The site on this target, an SH3 domain-containing protein from Enterobacterales, posed a problem of mixed chemistry: nonpolar side chains on its strands and loops lay among charged groups and polar backbone. A binder had to cover the former without stranding the latter. The binder here was a 125-residue nanobody. All structures and binding outcomes below were computed, and none should be taken as a laboratory observation.

Target sequence: MRLILFLSFLVSSFLSWGECSDINISAEQKQSLNSTAESNYIVKYKSRVYFYSAPDEMCRIKNIFIIKNDVVSIYAEYKGFSSVMFFRKNGDPVSGWIHSDSIEPIGTGVGPKE

Starting nanobody sequence: QVQLVESGGGSVQAGGSLRLSCAASGSTSSISTYGWFRQAPGKEREGVAALFARFNNTYYANSVKGRFTVSLDNAKNTVYLQMNSLKPEDTALYYCAATTGFVWSFSRLSDYAYWGQGTQVTVSA

A model of the two together, with the target as the first chain:
């Protein structure tokens, strides 16, 4: 009887064919939410910054990227990735994950720096 | 998993108003984006409006801007579509949609993983 329950668990483990979807669901449960009112960040990397469908290197979306000086809004962070929104030139939003180290805050979320 | 149930459809005269509701249940905290879509007879399903729940932003198709408003009640996990100044060309089956993942375009059907059954809106001249 207990071996049957153990086999059910193993079968569930082998059903990770939608790995990026599963990774994203897990990340959504564990991510560190951005709690500040100010969430605007700027891309500091000189190379292309790709979007990911989940916070994992295997989940890079082909040909979807932003470049230095592009501005994003940050929602959350998980394992070195930031969940962000980016507005395309036509105004359409794009939402996904990018490497956290590719961006830096535009402002600190406080008043003018003296 | 997420389940979506629309309600609030019906018949109205041109110039009238309706409010559609979309009750979400299941893993609703994971939803990044809600979308409203519609399909008129003989036409392709098209994007109407979207709400990016994580960023509290809304977007609208040009044909409905200024007439339709999407909003979210987080306490009830319910998304609304307020439709004002309705026209006969707004007659369609209206669908609620949602996703937890990547969104390339607010109006692209393939970006939305979860769909409601649809609610009929009929606008008579």
């Amino acid at each position: 009887m207990r071996l049957i329950l153990f086999l059910s668990f193993l079968v569930s483990s082998f059903l990770s064919w939608g790995e990026c979807s599963d990774i994203n669901i897990s990340a959504e449960q564990k991510q560190s939410l951005n709690s500040t009112a100010e969430s605007n960040y700027i891309v500091k990397y000189k190379s292309r910054v790709y979007f990911y469908s989940a916070p994992d290197e295997m989940c890079r979306i082909k040909n979807i990227f932003i470049i230095k000086n592009d501005v994003v809004s940050i929602y959350a962070e998980y394992k070195g990735f930031s969940s962000v929104m980016f507005f395309r030139k036509n105004g359409d939003p794009v939402s996904g994950w990018i490497h956290s180290d590719s961006i830096e805050p535009i402002g600190t979320g406080v008043g003018p720096k003296e | 998993q997420v389940q979506l149930v629309e309600s609030g459809g019906g018949s109205v005269q041109a110039g009238g108003s309706l409010r559609l509701s979309c009750a979400a249940s299941g893993s609703t905290s994971s939803i990044s984006t809600y979308g409203w879509f519609r399909q008129a007879p003989g036409k392709e399903r098209e994007g109407v409006a979207a709400l990016f729940a994580r960023f509290n932003n809304t977007y609208y198709a040009n044909s409905v801007k200024g007439r339709f408003t999407v909003s979210l009640d987080n306490a009830k996990n319910t998304v609304y579509l307020q439709m004002n100044s309705l026209k006969p060309e707004d007659t369609a089956l209206y669908y609620c949609a949602a996703t937890t993942g990547f969104v390339w375009s607010f109006s692209r059907l393939s970006d939305y993983a979860y769909w409601g059954q649809g609610t009929q809106v009929t606008v008579s001249a």

Residues were numbered sequentially along each chain, without an antibody numbering scheme. At the start, the binder's CDR2 lay across the target's Tyr75, Met85, Phe87 and Pro93, while CDR3 reached Ile61, Ile64, Val94 and Ser95. Each variant was built on, and compared with, the best design up to that point, termed the reference.

W104Y, in CDR3, was predicted to be advantageous. The tryptophan had rested against the target's Ile64, Arg88 and Val94. Tyrosine kept Ile64 and Val94, added Ile61, and hydrogen-bonded to Arg88 through its backbone, suggesting that the smaller ring let the loop settle more favorably. In CDR2, the binder's Tyr59 gained a bond to the target's Asn90 backbone, though Arg54 lost one to the target's Ser83. This variant became the reference.

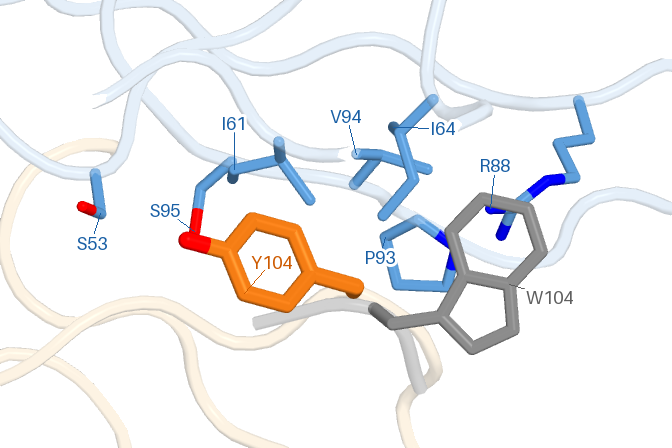
W104Y is shown with the old side chain in gray, the new one in orange, and target residues, including Ile61, Ile64, Arg88 and Val94, in blue. Each close-up shows one of several predicted models, with close polar atoms joined by dashes; only those that persist from model to model count as bonds in the text.

F102M, also in CDR3, lowered computed binding. In the reference, the phenylalanine contacted the target's Ser53, Ser95, Gly96 and Trp97, whereas the methionine variant could not be placed reliably. A flexible chain probably substituted poorly for a broad, rigid ring, and the reference was retained.

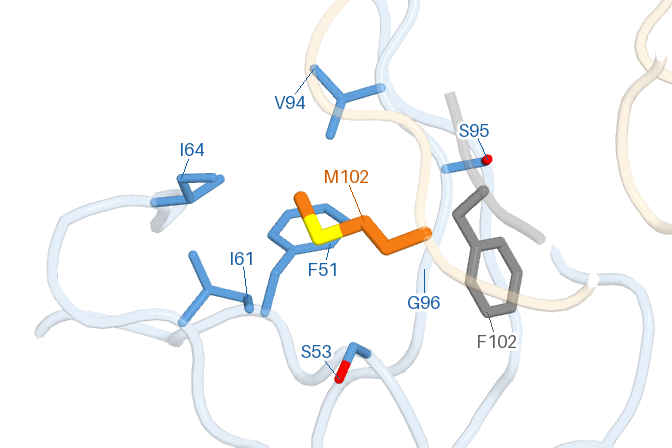
F102M is shown near the target's Phe51, Ser53, Ile61 and Ser95.

F55L, in CDR2, gave a much poorer predicted binder and was discarded. Phe55 had covered a strand surface formed by the target's Ser73, Tyr75, Val84 and Met85, and no dependable binding geometry emerged with leucine. Since leucine is also nonpolar, the ring's size and flat shape were probably what mattered.

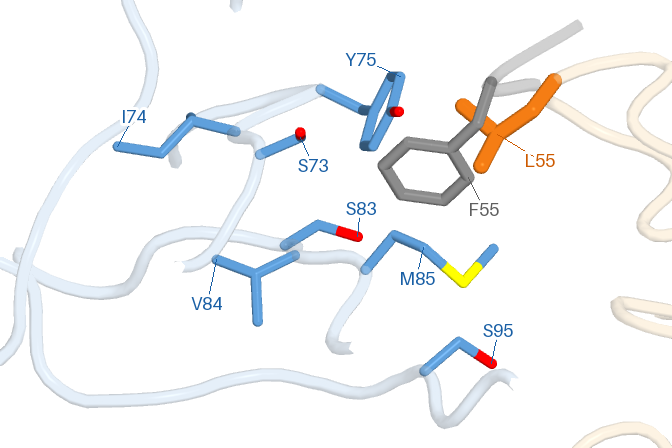
F55L is shown beside the target's Ser73, Tyr75, Val84 and Met85.

F55M/V103N was predicted to be severely damaging and was not kept. It removed the same ring and replaced a CDR3 valine whose backbone bonded to the target's Ser95. The resulting complex was too uncertain to interpret. The earlier leucine result made position 55 a plausible cause, but the asparagine's share was unknown.

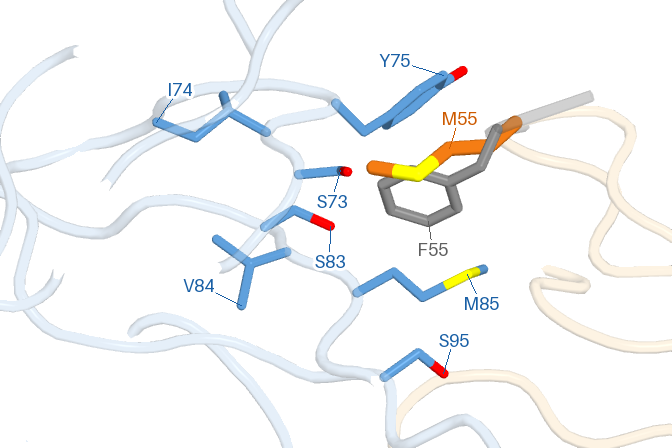
F55M is shown with the target's Tyr75, Val84 and Met85.

R54M/Y104W sent computed binding sharply down, leaving the reference unchanged. The binder's Arg54 had formed a salt bridge with the target's helical Glu28 and leaned on Tyr75, and methionine could not supply that charge. Tryptophan also reversed the earlier favorable substitution. With no trustworthy arrangement of the chains, the two effects could not be separated.

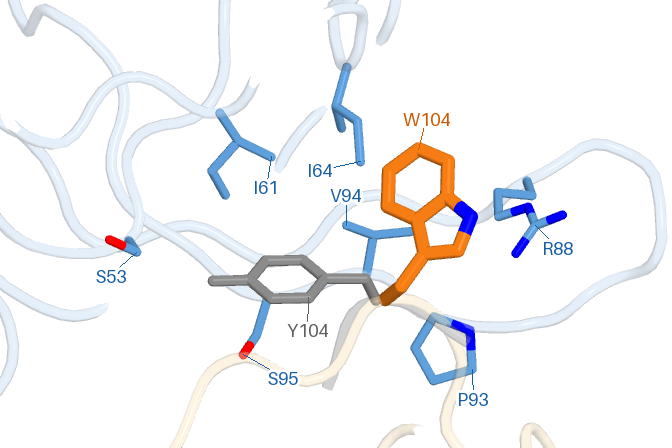
Y104W is shown among the target's Ile61, Ile64, Arg88 and Val94.

S30Y/N57Y was expected to be a stronger binder. In CDR1, Ser30 had made no persistent contact, whereas tyrosine reached the target's Gln29 with a hydrogen bond. In CDR2, Tyr57 kept the asparagine's contacts with the target's Met85 and Phe87, added Pro93, and bonded to the Gly91 backbone. A ring with a polar tip appeared to suit both places, and the pair was carried forward together.

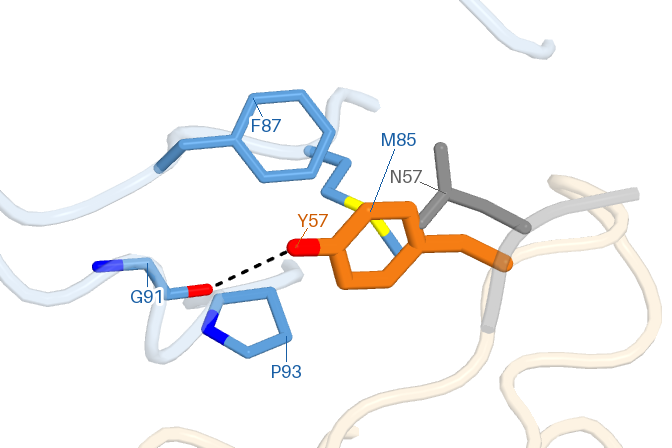
N57Y is shown against the target's Met85, Phe87, Gly91 and Pro93.

Y30S/Y104F was a poorer predicted binder and was set aside. Serine gave up the bond to the target's Gln29, while Phe104 reproduced the tyrosine's contacts with the target's Ile61, Ile64, Val94 and Arg88. The contacts therefore pointed to position 30, although neither substitution was tested alone.

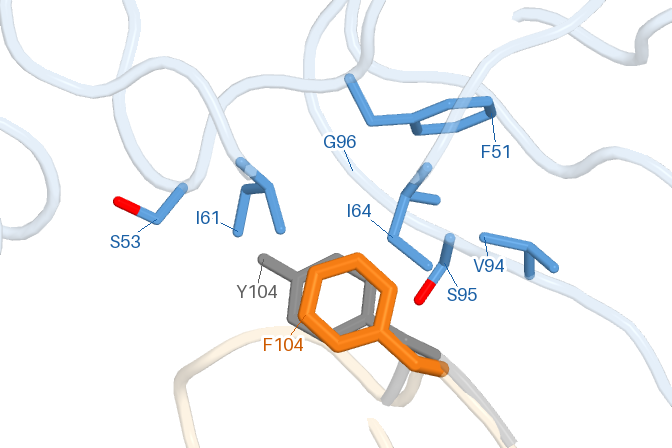
Y104F is shown near the target's Ile61, Ile64 and Val94.

F52M/Y104W was expected to bind far more weakly and was dropped. The CDR2 ring of Phe52 had lain against the target's Met85 and Pro93, and Tyr104 against Ile61, Ile64 and Val94. The variant's position on the target was unresolved. Loss of the ring at 52, renewed bulk at 104, or both could have been responsible.

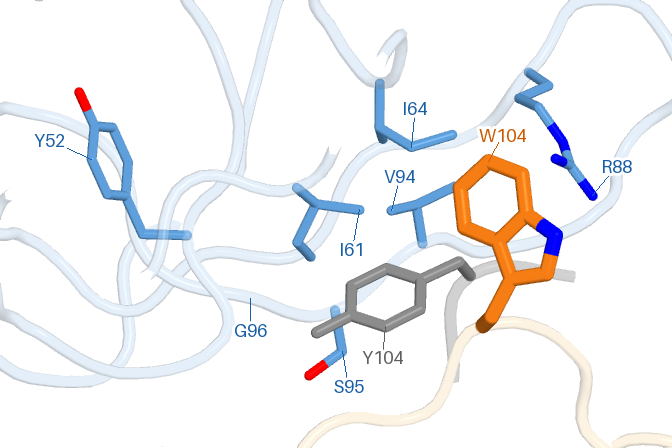
Y104W is shown alongside the target's Ile64, Arg88 and Val94.

Y57M/S105D was predicted to be highly damaging, so the reference stood. Met57 retained only the target's Phe87, losing Met85, Pro93 and the bond to Gly91. In CDR3, Ser105 had hydrogen-bonded to the target's Asp92, but aspartate put a like charge beside it. The binder's Tyr104 and Phe106 also lost backbone bonds to the target's Arg88 and Asp92, respectively. Reduced coverage and repulsion probably both contributed, despite new contacts from the binder's Tyr59.

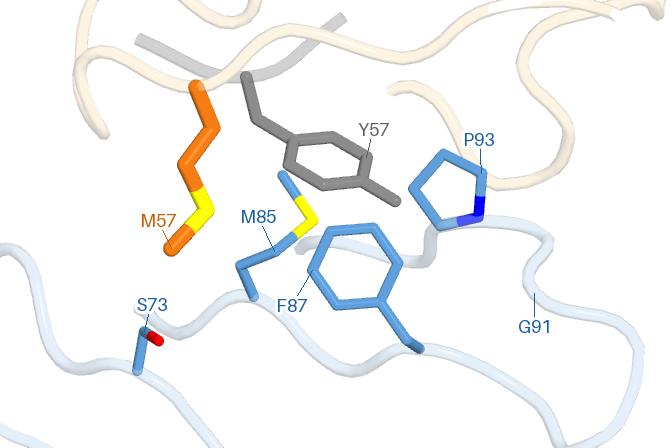
Y57M is shown with the target's Met85, Phe87, Gly91 and Pro93.

T100V/V103L was predicted to be tolerated, with essentially no change, and was not adopted. Both threonine and valine at CDR3 position 100 only grazed the target's Asn24. Leu103 lost a secondary bond to the target's Ser95 but preserved the pairing between their backbones, an interaction that need not depend on a particular side chain.

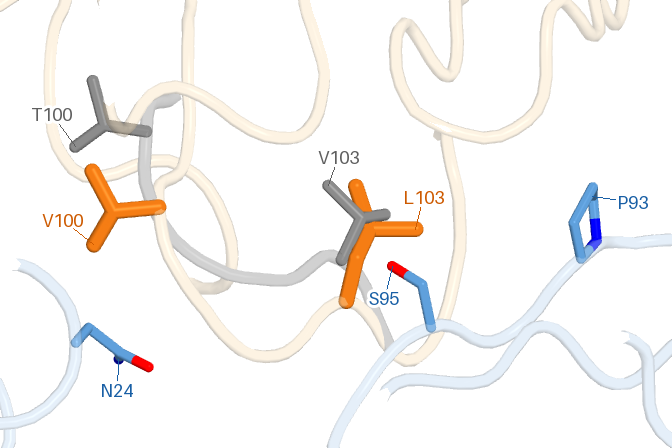
V103L and T100V are shown near the target's Asn24, Pro93 and Ser95.

Y30L/R108Q reduced computed binding and was not retained. Leucine, lacking a hydroxyl, lost the bond to the target's Gln29 and found no lasting contact. In CDR3, Arg108 had only brushed the target's Ile64, and glutamine made no regular contact. Position 30 was again the likelier source of the decline.

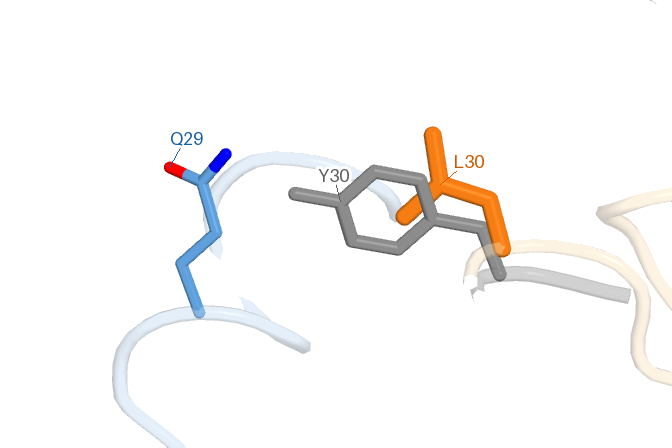
Y30L is shown beside the target's Gln29.

F52Y/Y104N raised computed binding. The binder's Tyr52 preserved the ring contacts with the target's Met85 and Pro93 and added Ser95. Asn104 gave up the nonpolar contacts with the target's Ile61, Ile64 and Val94, but kept the backbone bond to Arg88 and added one from its side chain, whose amide oxygen is a natural partner for arginine. Position 104 thus did not appear to need a ring, although the gain could not be assigned to either substitution. This variant became the reference.

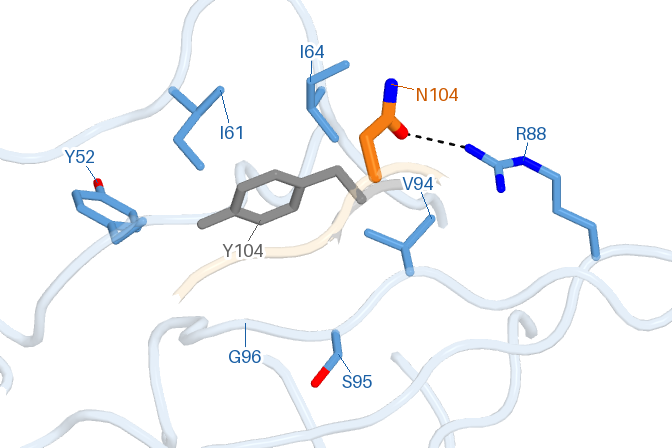
Y104N is shown among the target's Ile61, Ile64, Arg88 and Val94.

Y57E/F106M was a far poorer predicted binder and was rejected. Glutamate introduced a charge where Tyr57 had covered the target's nonpolar Met85, Phe87 and Pro93. In CDR3, Phe106 had rested on the target's Asp92 and bonded to it through the backbone. No credible complex was obtained, so a mismatch at position 57 was plausible but unproven.

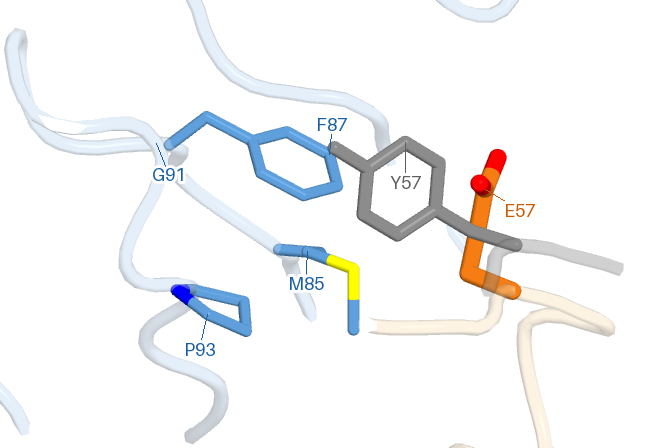
Y57E is shown near the target's Met85, Phe87 and Pro93.

F55L/Y59E drove computed binding steeply down and was not carried forward. Besides removing the Phe55 ring, it replaced a CDR2 tyrosine that lay along the target's Asn90, Gly91 and Asp92 and bonded to the Asn90 backbone. The binding mode was again uncertain. Glutamate might have been repelled by Asp92, but F55L alone had already been enough for a large predicted loss.

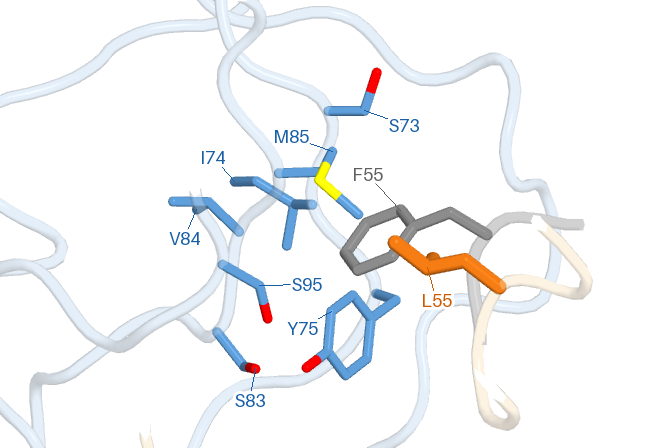
F55L is shown against the target's Ser73, Tyr75, Val84 and Met85.

Y30S/F102V was expected to be a much weaker binder, and the reference was kept. Tyr30 had contacted the target's Ile25 and bonded to Gln29, whereas serine merely skimmed Glu28. Phe102 in this reference spanned the target's Phe51, Ser53, Ile61, Ile64 and Val94, of which valine reached only Ser53 and Ile61. Both replacements were apparently too short to cover their sites.

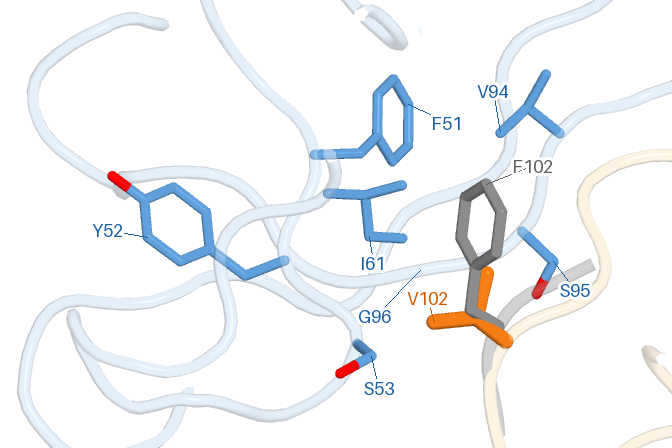
F102V is shown with the target's Phe51, Ser53, Ile61 and Val94.

V103P was predicted to be strongly damaging and was discarded. Proline has no backbone NH, and the pairing with the target's Ser95 backbone disappeared, leaving only glancing contacts with Pro93, Val94 and Ser95. The binder's neighboring Phe102 shifted from the target's Phe51, Ile61 and Ile64 toward Ser95, Gly96 and Trp97. The backbone pairing therefore seemed to help position that ring.

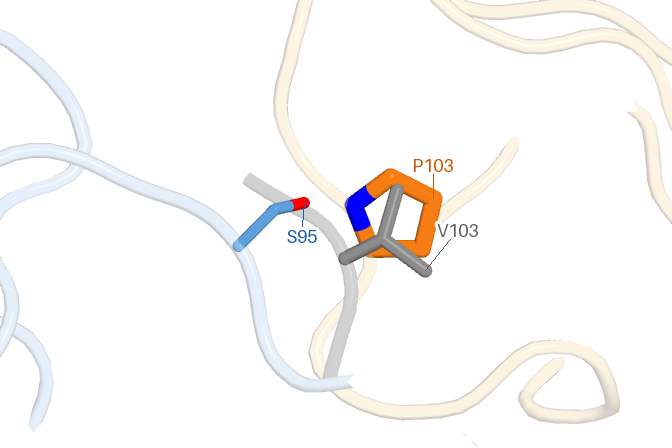
V103P is shown next to the target's Ser95.

R54S/F102N caused a large fall in computed binding and was not adopted. Ser54 still touched the target's Tyr75 but lost the salt bridge to Glu28. Asn102 kept only the target's Ile61 from the phenylalanine's largely nonpolar surroundings. Small gains at binder positions 103 and 104 evidently did not compensate, and the relative cost of the two substitutions remained unknown.

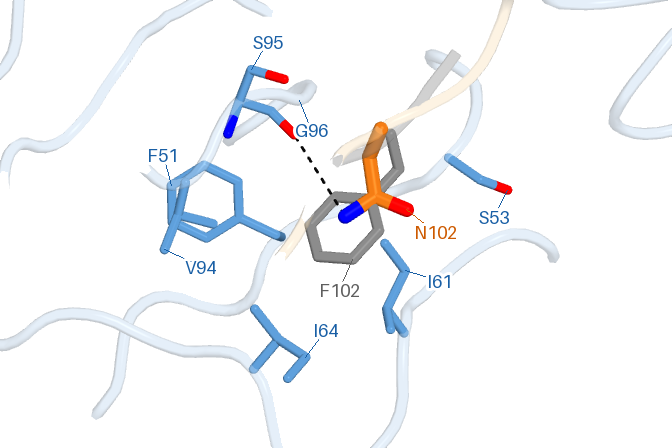
F102N is shown among the target's Phe51, Ile61, Ile64 and Val94.

The best design overall was the reference established by F52Y/Y104N, which differed from the start by S30Y/F52Y/N57Y/W104N. It was a far better predicted binder than the starting nanobody, and its interface was modelled with confidence.

Final nanobody sequence: QVQLVESGGGSVQAGGSLRLSCAASGSTSYISTYGWFRQAPGKEREGVAALYARFNYTYYANSVKGRFTVSLDNAKNTVYLQMNSLKPEDTALYYCAATTGFVNSFSRLSDYAYWGQGTQVTVSA

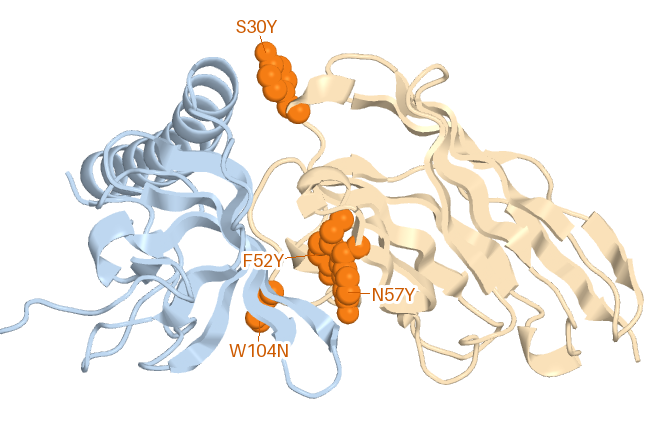
The whole final complex is shown with the target in pale blue, the binder in pale orange, and the side chains that differ from the start as orange spheres.

Taken together, the predictions favored aromatic rings over the target's nonpolar patches. The clearest cases, each supported by a single substitution, were the binder's Phe55 on Tyr75, Val84 and Met85, and its Phe102 near Phe51, Ile61, Ile64 and Val94. Paired substitutions also supported a ring at binder position 52 and tyrosines at 30 and 57, whose hydroxyls reached the target's Gln29 and Gly91 backbone. Tyr59 and Phe106 lined the target's surface around Asp92, but their individual worth was not established.

Among polar interactions, the predictions favored a backbone at binder position 103 free to pair with the target's Ser95, with valine or leucine as the side chain. Less directly, they favored Arg54 opposite the target's Glu28, Ser105 beside Asp92, and a residue smaller than tryptophan at 104 that could bond to Arg88. The changes to avoid were aliphatic or small polar replacements for the rings at 55 and 102, proline at 103 and, on the evidence of paired substitutions only, loss of the charge at 54 or acidic side chains at 57 and 105.